The target is a DUF7736 domain-containing protein from Enterococcus, possibly just one domain of it.

Target sequence: MTDQEKVIFSAYTSIYISSNISAMHEYIESKIKRTLFSHELIDPEVQKEIREKVSSDYNKIDVTERKKVERALYE

Starting nanobody, numbered sequentially along the chain: DVQLVESGGGSVQAGGSLRLSCAASGRTSSIKEMAWFRQAPGKEREFVVAIMLKSGATSYADSVKGRFTISVDNAKDTVYLQMNSLKPEDTAVYYCAAVVRFSYAGGGYDYWGLGTQVTVSS

In silico complex, binder last:
């Protein structure tokens, strides 16, 4: 999984496997098309909006790679 | 590190105005976002307003939109909260807060002031 794919995975799943917080913040703002404030990061409605806006990019990640990461998280 | 000191609190009649100040000191160049929160007795602390220092973008709680305005000194070391058309329900301790690094694990603000009391009498 590339660094960009880790950013996309983290934004969609809320399971943070990316170490580049600044890149993830900028990516999310580019998808929701607004400034993201710190008080919003834990808001479930904002998290849902992010997931919806990122879903197209998330679905383009290789299914095998997504399943590897998902399987490791449950083990 | 960063220290935040609030001032400008006090007592005022309903319909009145107050201006709060939050002076930042220490490693202030690292601050990305500043905000005001408030807490009334027996209630949870609630978000009031935030400003992103680089862009000037703002976010206001619905309960204060049109009545409160956040602004920043040209040096960006001091943030102000102009509070107009004050209501008894605005009575609370007002806290200044700052973000140095966004946290997606827990969110929130890295530094907090000790607070300043605002009391609005009917």
């Amino acid at each position: 999984m590339t660094d960009q794919e880790k950013v996309i995975f983290s934004a969609y799943t809320s399971i943070y496997i990316s170490s580049n917080i600044s890149a993830m913040h900028e990516y999310i703002e580019s998808k929701i098309k607004r400034t993201l404030f710190s008080h919003e990061l834990i808001d479930p409605e904002v998290q849902k909006e992010i997931r919806e806006k990122v879903s197209s990019d998330y679905n383009k990640i290789d299914v095998t790679e997504r399943k590897k990461v998902e399987r490791a998280l449950y083990e | 590190d960063v220290q935040l000191v609030e001032s400008g609190g006090g007592s005022v009649q309903a319909g009145g105005s107050l201006r709060l100040s939050c002076a930042a000191s220490g490693r202030t160049s690292s601050i990305k976002e500043m905000a005001w929160f408030r807490q009334a007795p027996g209630k949870e602390r609630e978000f009031v307003v935030a400003i992103m220092l680089k862009s000037g973008a703002t976010s206001y709680a619905d309960s204060v939109k049109g009545r409160f305005t956040i602004s920043v000194d040209n040096a960006k070391d001091t943030v102000y909260l102009q509070m107009n058309s004050l209501k008894p329900e605005d009575t609370a301790v007002y806290y200044c807060a700052a973000v140095v690094r966004f946290s997606y694990a827990g969110g929130g603000y890295d530094y907090w002031g000790l607070g300043t009391q605002v009391t609005v009498s009917s």

All structures here are predicted, and every binding outcome is computed from them rather than measured.

## Candidate 1

The binder's A50 rests against target F37, and its G107 grazes S38 and I42. Binder Y104, in CDR3, sits among target Y16, I21, M24, H25, I28, L36 and L41, hydrogen-bonding to H25 and, through its backbone, to Y16. Are A50R, Y104Q and G107E together predicted to favour binding?

Result: No, they are strongly unfavourable, and the starting design remains the parent. No reliable binding pose emerges. Losing an aromatic ring from a largely hydrophobic pocket is a plausible cause, though the other changes may contribute.

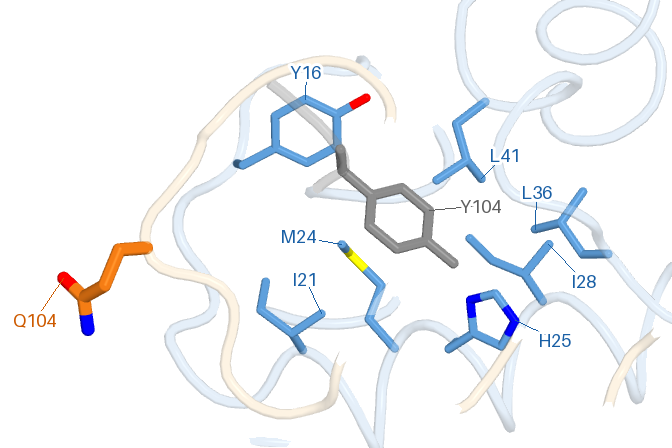
Y104Q overlaid on the parent's pose near target Y16, M24, H25 and L41, with the old side chain gray, the new orange and target residues blue. Throughout, dashed lines are the polar contacts of just the one model drawn; the text counts only contacts that most of the models share.

## Candidate 2

Next to the pocket-filling Y104, binder A105 brushes target Y16. Which way does predicted affinity move with Y104S and A105L?

Result: Downward. The complex cannot be modelled with confidence. Serine is probably too small for the pocket, although its effect is not separated from leucine's.

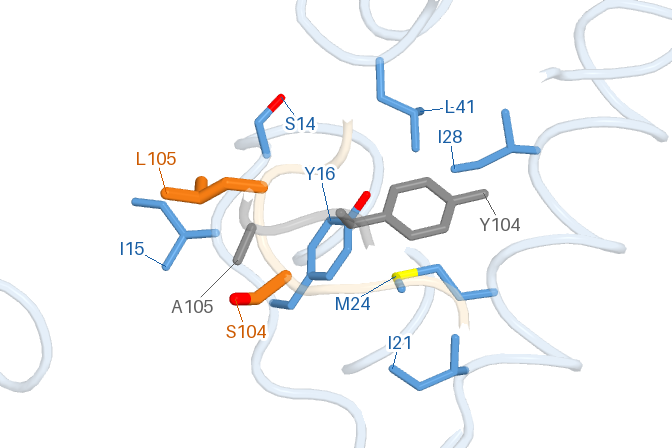
Y104S and A105L near target Y16, I21, M24 and L41.

## Candidate 3

Binder E33, in CDR1, lies against target F37 and S38 and hydrogen-bonds to the S38 backbone. Does E33D strengthen the modelled hold on the target?

Result: No, it weakens it, leaving the pose uncertain. Aspartate keeps the charge but is one carbon shorter, which suggests that reaching the S38 backbone matters.

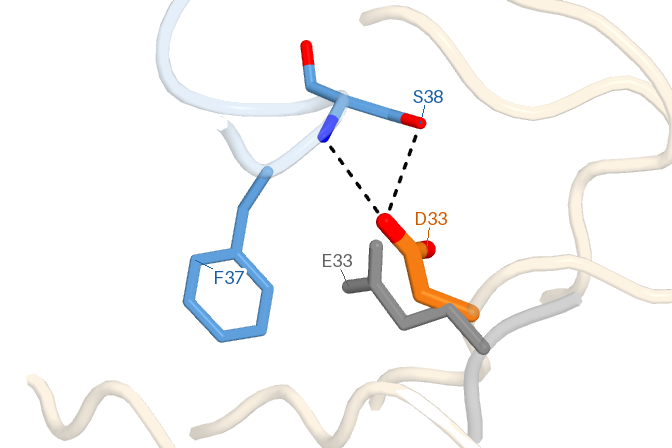
E33D beside target F37 and S38.

## Candidate 4

In CDR3, binder F102 touches target H25, S38 and L41. Is F102Y expected to make the binder stickier?

Result: Yes, and this becomes the parent. Tyrosine touches the same residues, so the contacts do not explain the gain. Its hydroxyl may simply suit these partly polar surroundings.

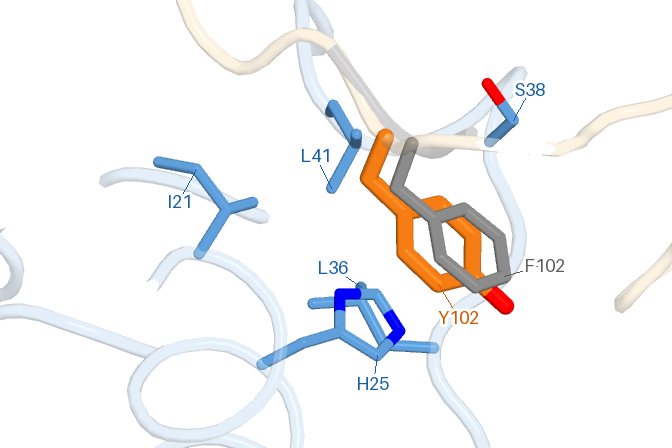
F102Y with target H25, S38 and L41.

## Candidate 5

Binder Y104 occupies its pocket and bonds to target H25, while G106 skims target I42. Do Y104F and G106K leave predicted binding better or worse than the parent's?

Result: Worse. F104 retains target Y16, M24, I28 and L41, adding S14 and a backbone bond to Y16, but loses I21, L36 and H25. K106 still only skims I42. Although binder E33 and V99 gain packing against target S38, the missing hydroxyl and its H25 bond probably count for more.

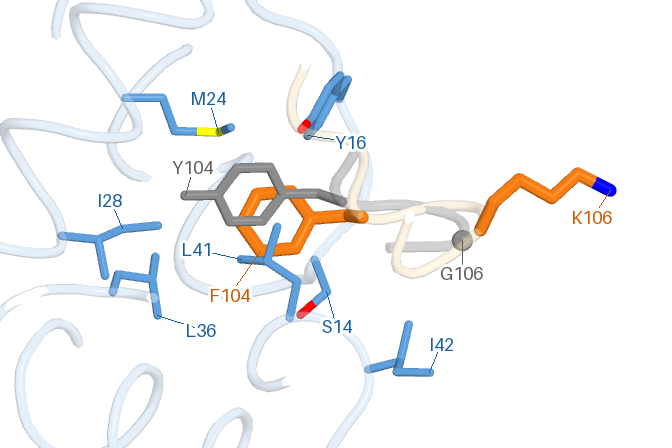
Y104F and G106K near target Y16, M24, L41 and I42.

## Candidate 6

Binder Y104 again spans the pocket around target M24, H25 and L41. Is Y104H alone a favourable change in the prediction?

Result: No, it is unfavourable. H104 makes no consistent contact, and the binder shifts. Its Y102 trades target S38 and L41 for I21, and its G108 loses a bond to S38. New contacts from binder E33 and A105 do not compensate. The smaller, more polar ring apparently cannot anchor the loop.

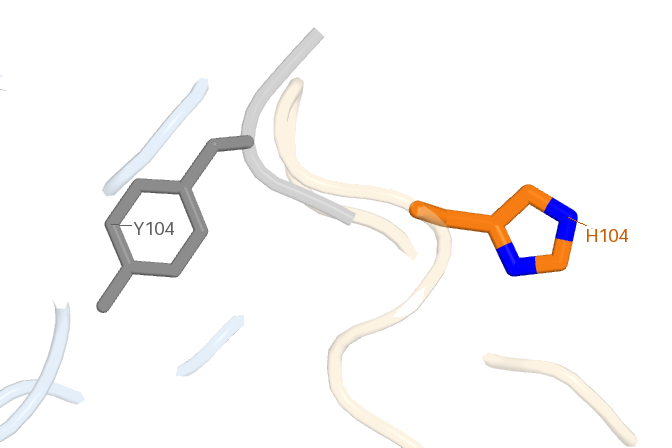
Y104H with the parent overlaid on the new pose, and no target residue close enough to draw.

## Candidate 7

Binder M52, in CDR2, leans on target T35 and F37. In which direction does M52R move the computed affinity?

Result: Upward, making this the new parent. R52 gives up F37 but keeps T35, forms a salt bridge with target E29, and hydrogen-bonds to H25 and the L36 backbone. Binder G107 also gains a backbone bond to target S38. Arginine's length and positive tip seem to exploit polar partners that methionine leaves unused.

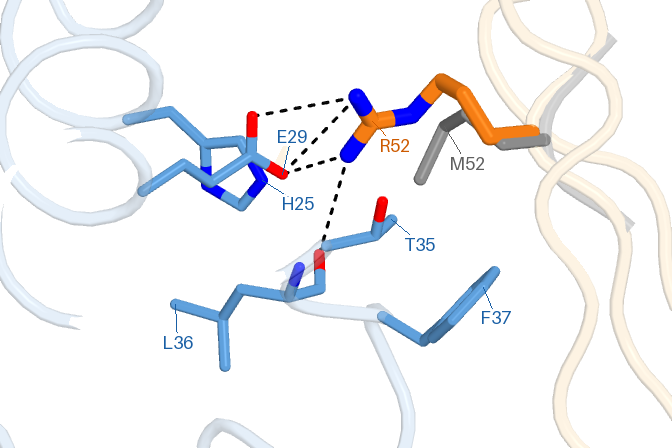
M52R with target H25, E29, T35, L36 and F37.

## Candidate 8

Binder R52 engages target H25, E29, T35 and L36, A105 grazes I42, and the G107 backbone bonds to S38. Are R52H, A105N and G107V predicted to strengthen binding?

Result: No, binding is expected to weaken. H52 only rests on target T35 and F37, N105 brushes Y16, and V107 has no lasting contact. Losing arginine's polar network is the likeliest cost, with the lost S38 bond perhaps adding to it.

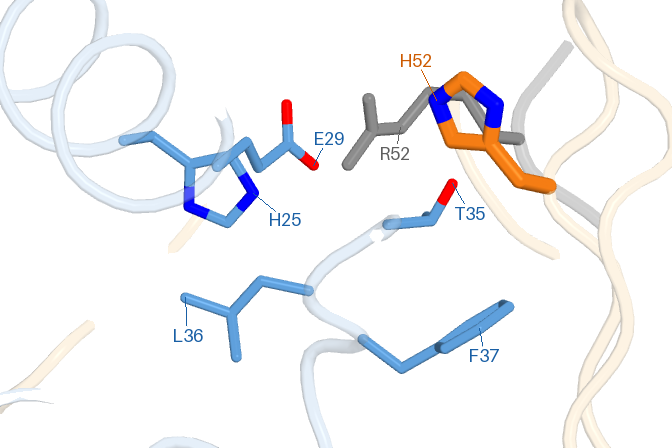
R52H with target H25, E29, T35, L36 and F37.

## Candidate 9

Binder E33 touches target F37 and bonds to the S38 backbone. Is E33L likely to make the modelled binder stickier?

Result: No, far less sticky, with no dependable pose. Leucine could pack against F37 but its side chain cannot hydrogen-bond. Together with E33D, this suggests the position needs both length and a polar tip.

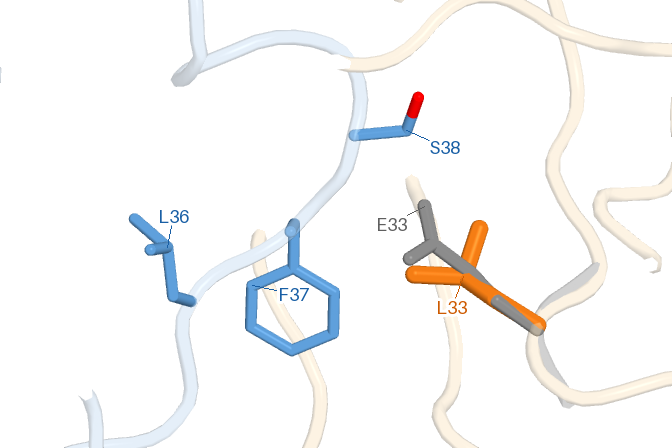
E33L overlaid on the parent's pose near target L36, F37 and S38.

## Candidate 10

Binder E33 and S59 both contact target F37, while E33 and G107 bond to target S38. Is predicted binding better or worse with E33P, S59D and G107Y?

Result: Much worse, and the binder's placement becomes uncertain. Proline cannot supply glutamate's bond, which may be reason enough. The added charge at 59 and bulk at 107 cannot be judged separately.

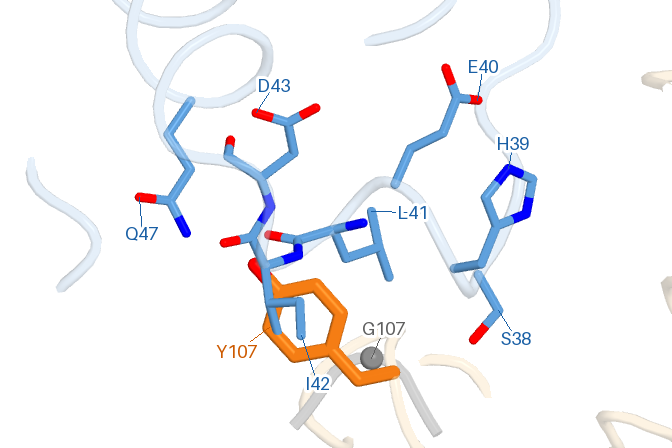
G107Y overlaid on the parent's pose near target S38, H39 and I42.

## Candidate 11

Binder R52 pairs with target E29 and bonds to H25 and L36, T58 grazes F37, and Y109 lies against S38. Do predictions favour R52Y, T58H and Y109H?

Result: No, the set is highly unfavourable and yields no trustworthy pose. Tyrosine cannot form the salt bridge, but losing that bridge in candidate 8 cost less. Its bulk or the accompanying changes probably matter too.

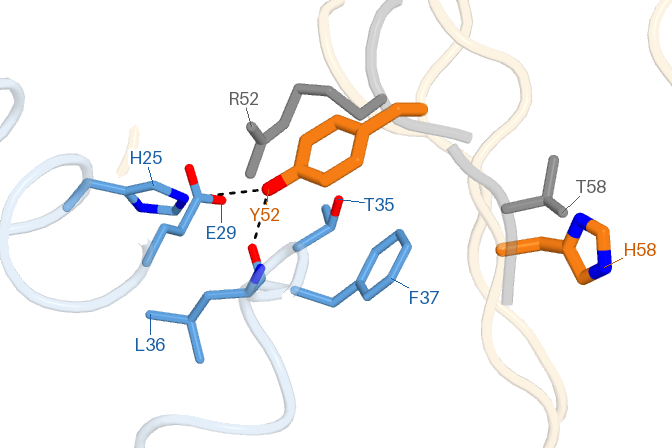
R52Y and T58H near target H25, E29, T35 and F37.

## Candidate 12

Binder Y102 touches target H25, S38 and L41, Y104 fills the neighbouring pocket, and Y109 meets S38. Where does predicted affinity go with Y102F, Y104N and Y109W?

Result: Sharply downward, without a settled pose. Y102F undoes an earlier gain, but the starting design docks with phenylalanine there. Suspicion falls more on the small, polar N104, with W109 a possible contributor.

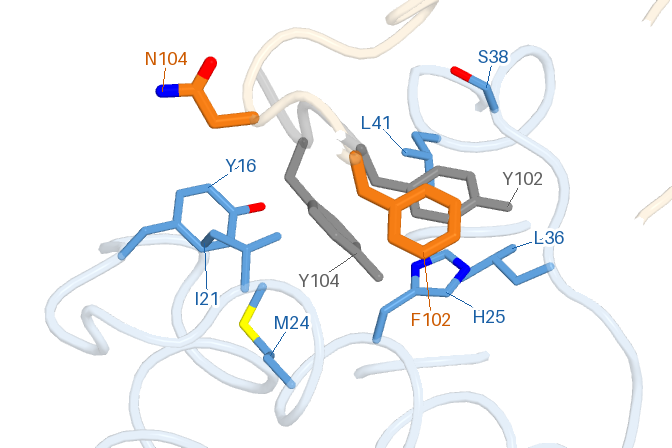
Y104N and Y102F overlaid on the parent's pose near target Y16, H25, S38 and L41.

## Candidate 13

Binder R52 reaches target H25, E29, T35 and L36, while A105 and G106 lightly touch I42. Do R52M, A105S and G106L tighten the computed grip?

Result: No, they loosen it. M52 returns to target T35 and F37, and S105 and L106 stay at the fringe. This mirrors candidate 7 and points to the loss of arginine's salt bridge and hydrogen bonds.

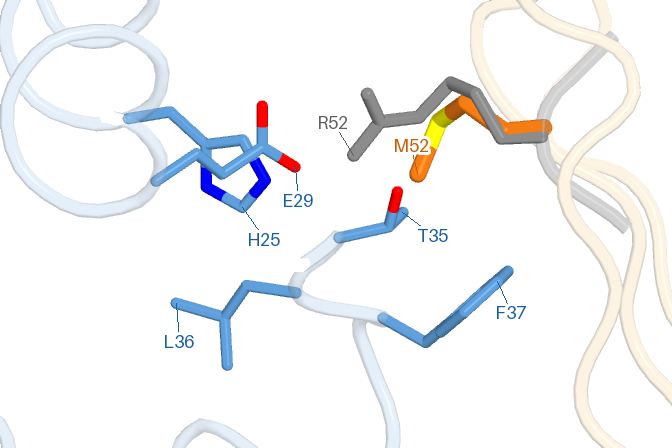
R52M with target H25, E29, T35, L36 and F37.

## Candidate 14

Binder S103, in CDR3, only just reaches target L41. Is S103N predicted to make the binder stickier?

Result: No, it is likely about unchanged, so the parent stays. N103 is equally marginal to the interface, which probably explains why swapping these small polar residues matters little.

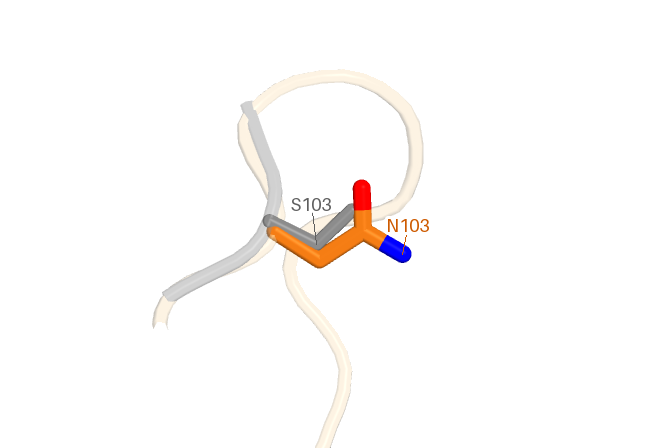
S103N, with no target residue close enough to draw.

## Candidate 15

Binder S103 grazes target L41, and G106 grazes I42. Do S103N and G106N together give better or worse predicted binding than the parent?

Result: Better, and both are carried forward. Since S103N alone is neutral, the gain appears to need G106N, by itself or in combination. Both asparagines remain at the edge, so the contacts offer no explanation.

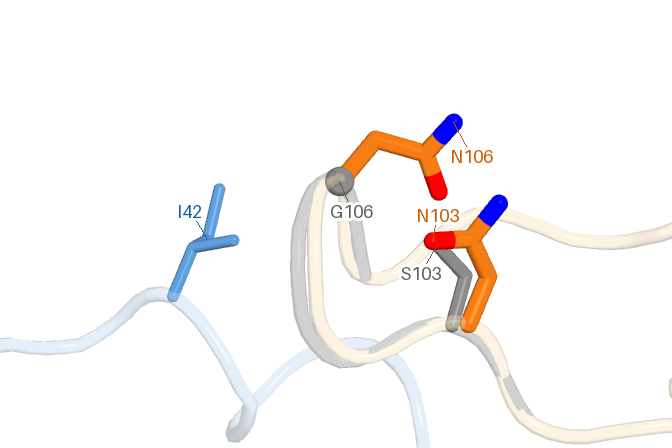
S103N and G106N near target I42.

## Candidate 16

Binder A50, at the start of CDR2, rests against target F37. Is A50E a favourable change in the model?

Result: It is neutral, and is not kept. E50 touches target F37 and S38 and hydrogen-bonds to both the side chain and backbone of H39. Binder Y109 also bonds to that backbone, and V99 meets S38. However, binder Y102 and G107 lose their S38 contacts, so gains and losses may cancel.

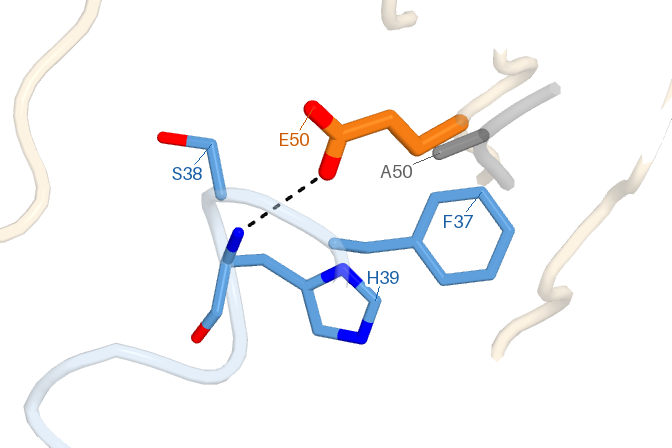
A50E with target F37, S38 and H39.

## Candidate 17

Binder A50 contacts target F37, A105 skims I42, and the G108 backbone bonds to S38. Which way does expected affinity move with A50E, A105V and G108K?

Result: Upward, and all three are kept. E50 and Y109 again bond to target H39, V105 settles against Y16, and Y104 regains L36. K108 has no persistent contact, and Y102 and G107 again release S38. As A50E alone is neutral, valine's hydrophobic packing is a plausible source of the gain, though it is not isolated from G108K.

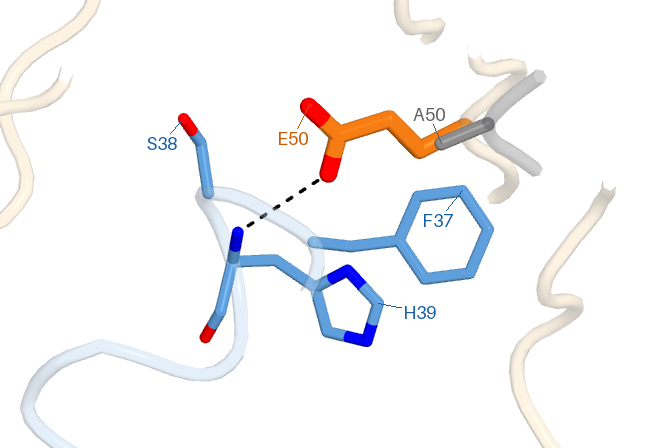
A50E in this candidate, with target F37, S38 and H39.

## What the target wants

Candidate 17 is the best design overall. It carries A50E, M52R, F102Y, S103N, A105V, G106N and G108K, has a confidently modelled interface, and is predicted to bind far better than the start.

Final sequence: DVQLVESGGGSVQAGGSLRLSCAASGRTSSIKEMAWFRQAPGKEREFVVEIRLKSGATSYADSVKGRFTISVDNAKDTVYLQMNSLKPEDTAVYYCAAVVRYNYVNGKYDYWGLGTQVTVSS

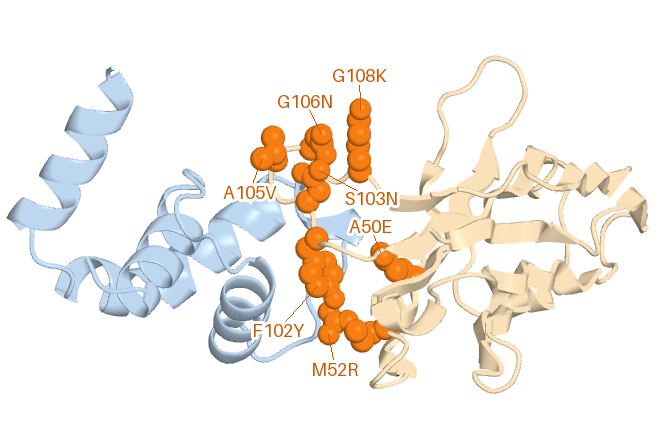
The final complex, with the target pale blue, the binder pale orange and side chains that differ from the start as orange spheres.

The predictions favour a binder with tyrosine at 104, filling the target's hydrophobic pocket and bonding to H25. They favour glutamate at 33 to reach the target's S38 backbone, arginine at 52 to engage E29, H25 and L36, and tyrosine over phenylalanine at 102. Binder F47, A57, S59, V99 and Y109 add packing along the target's T35 to H39 stretch.

Glutamate at 50, valine at 105, asparagines at 103 and 106, and lysine at 108 are supported only in combination. The predictions disfavour shortening E33 or making it nonpolar, removing R52's long, charged side chain, and replacing Y104, since every candidate that does so fares worse, even with another aromatic ring.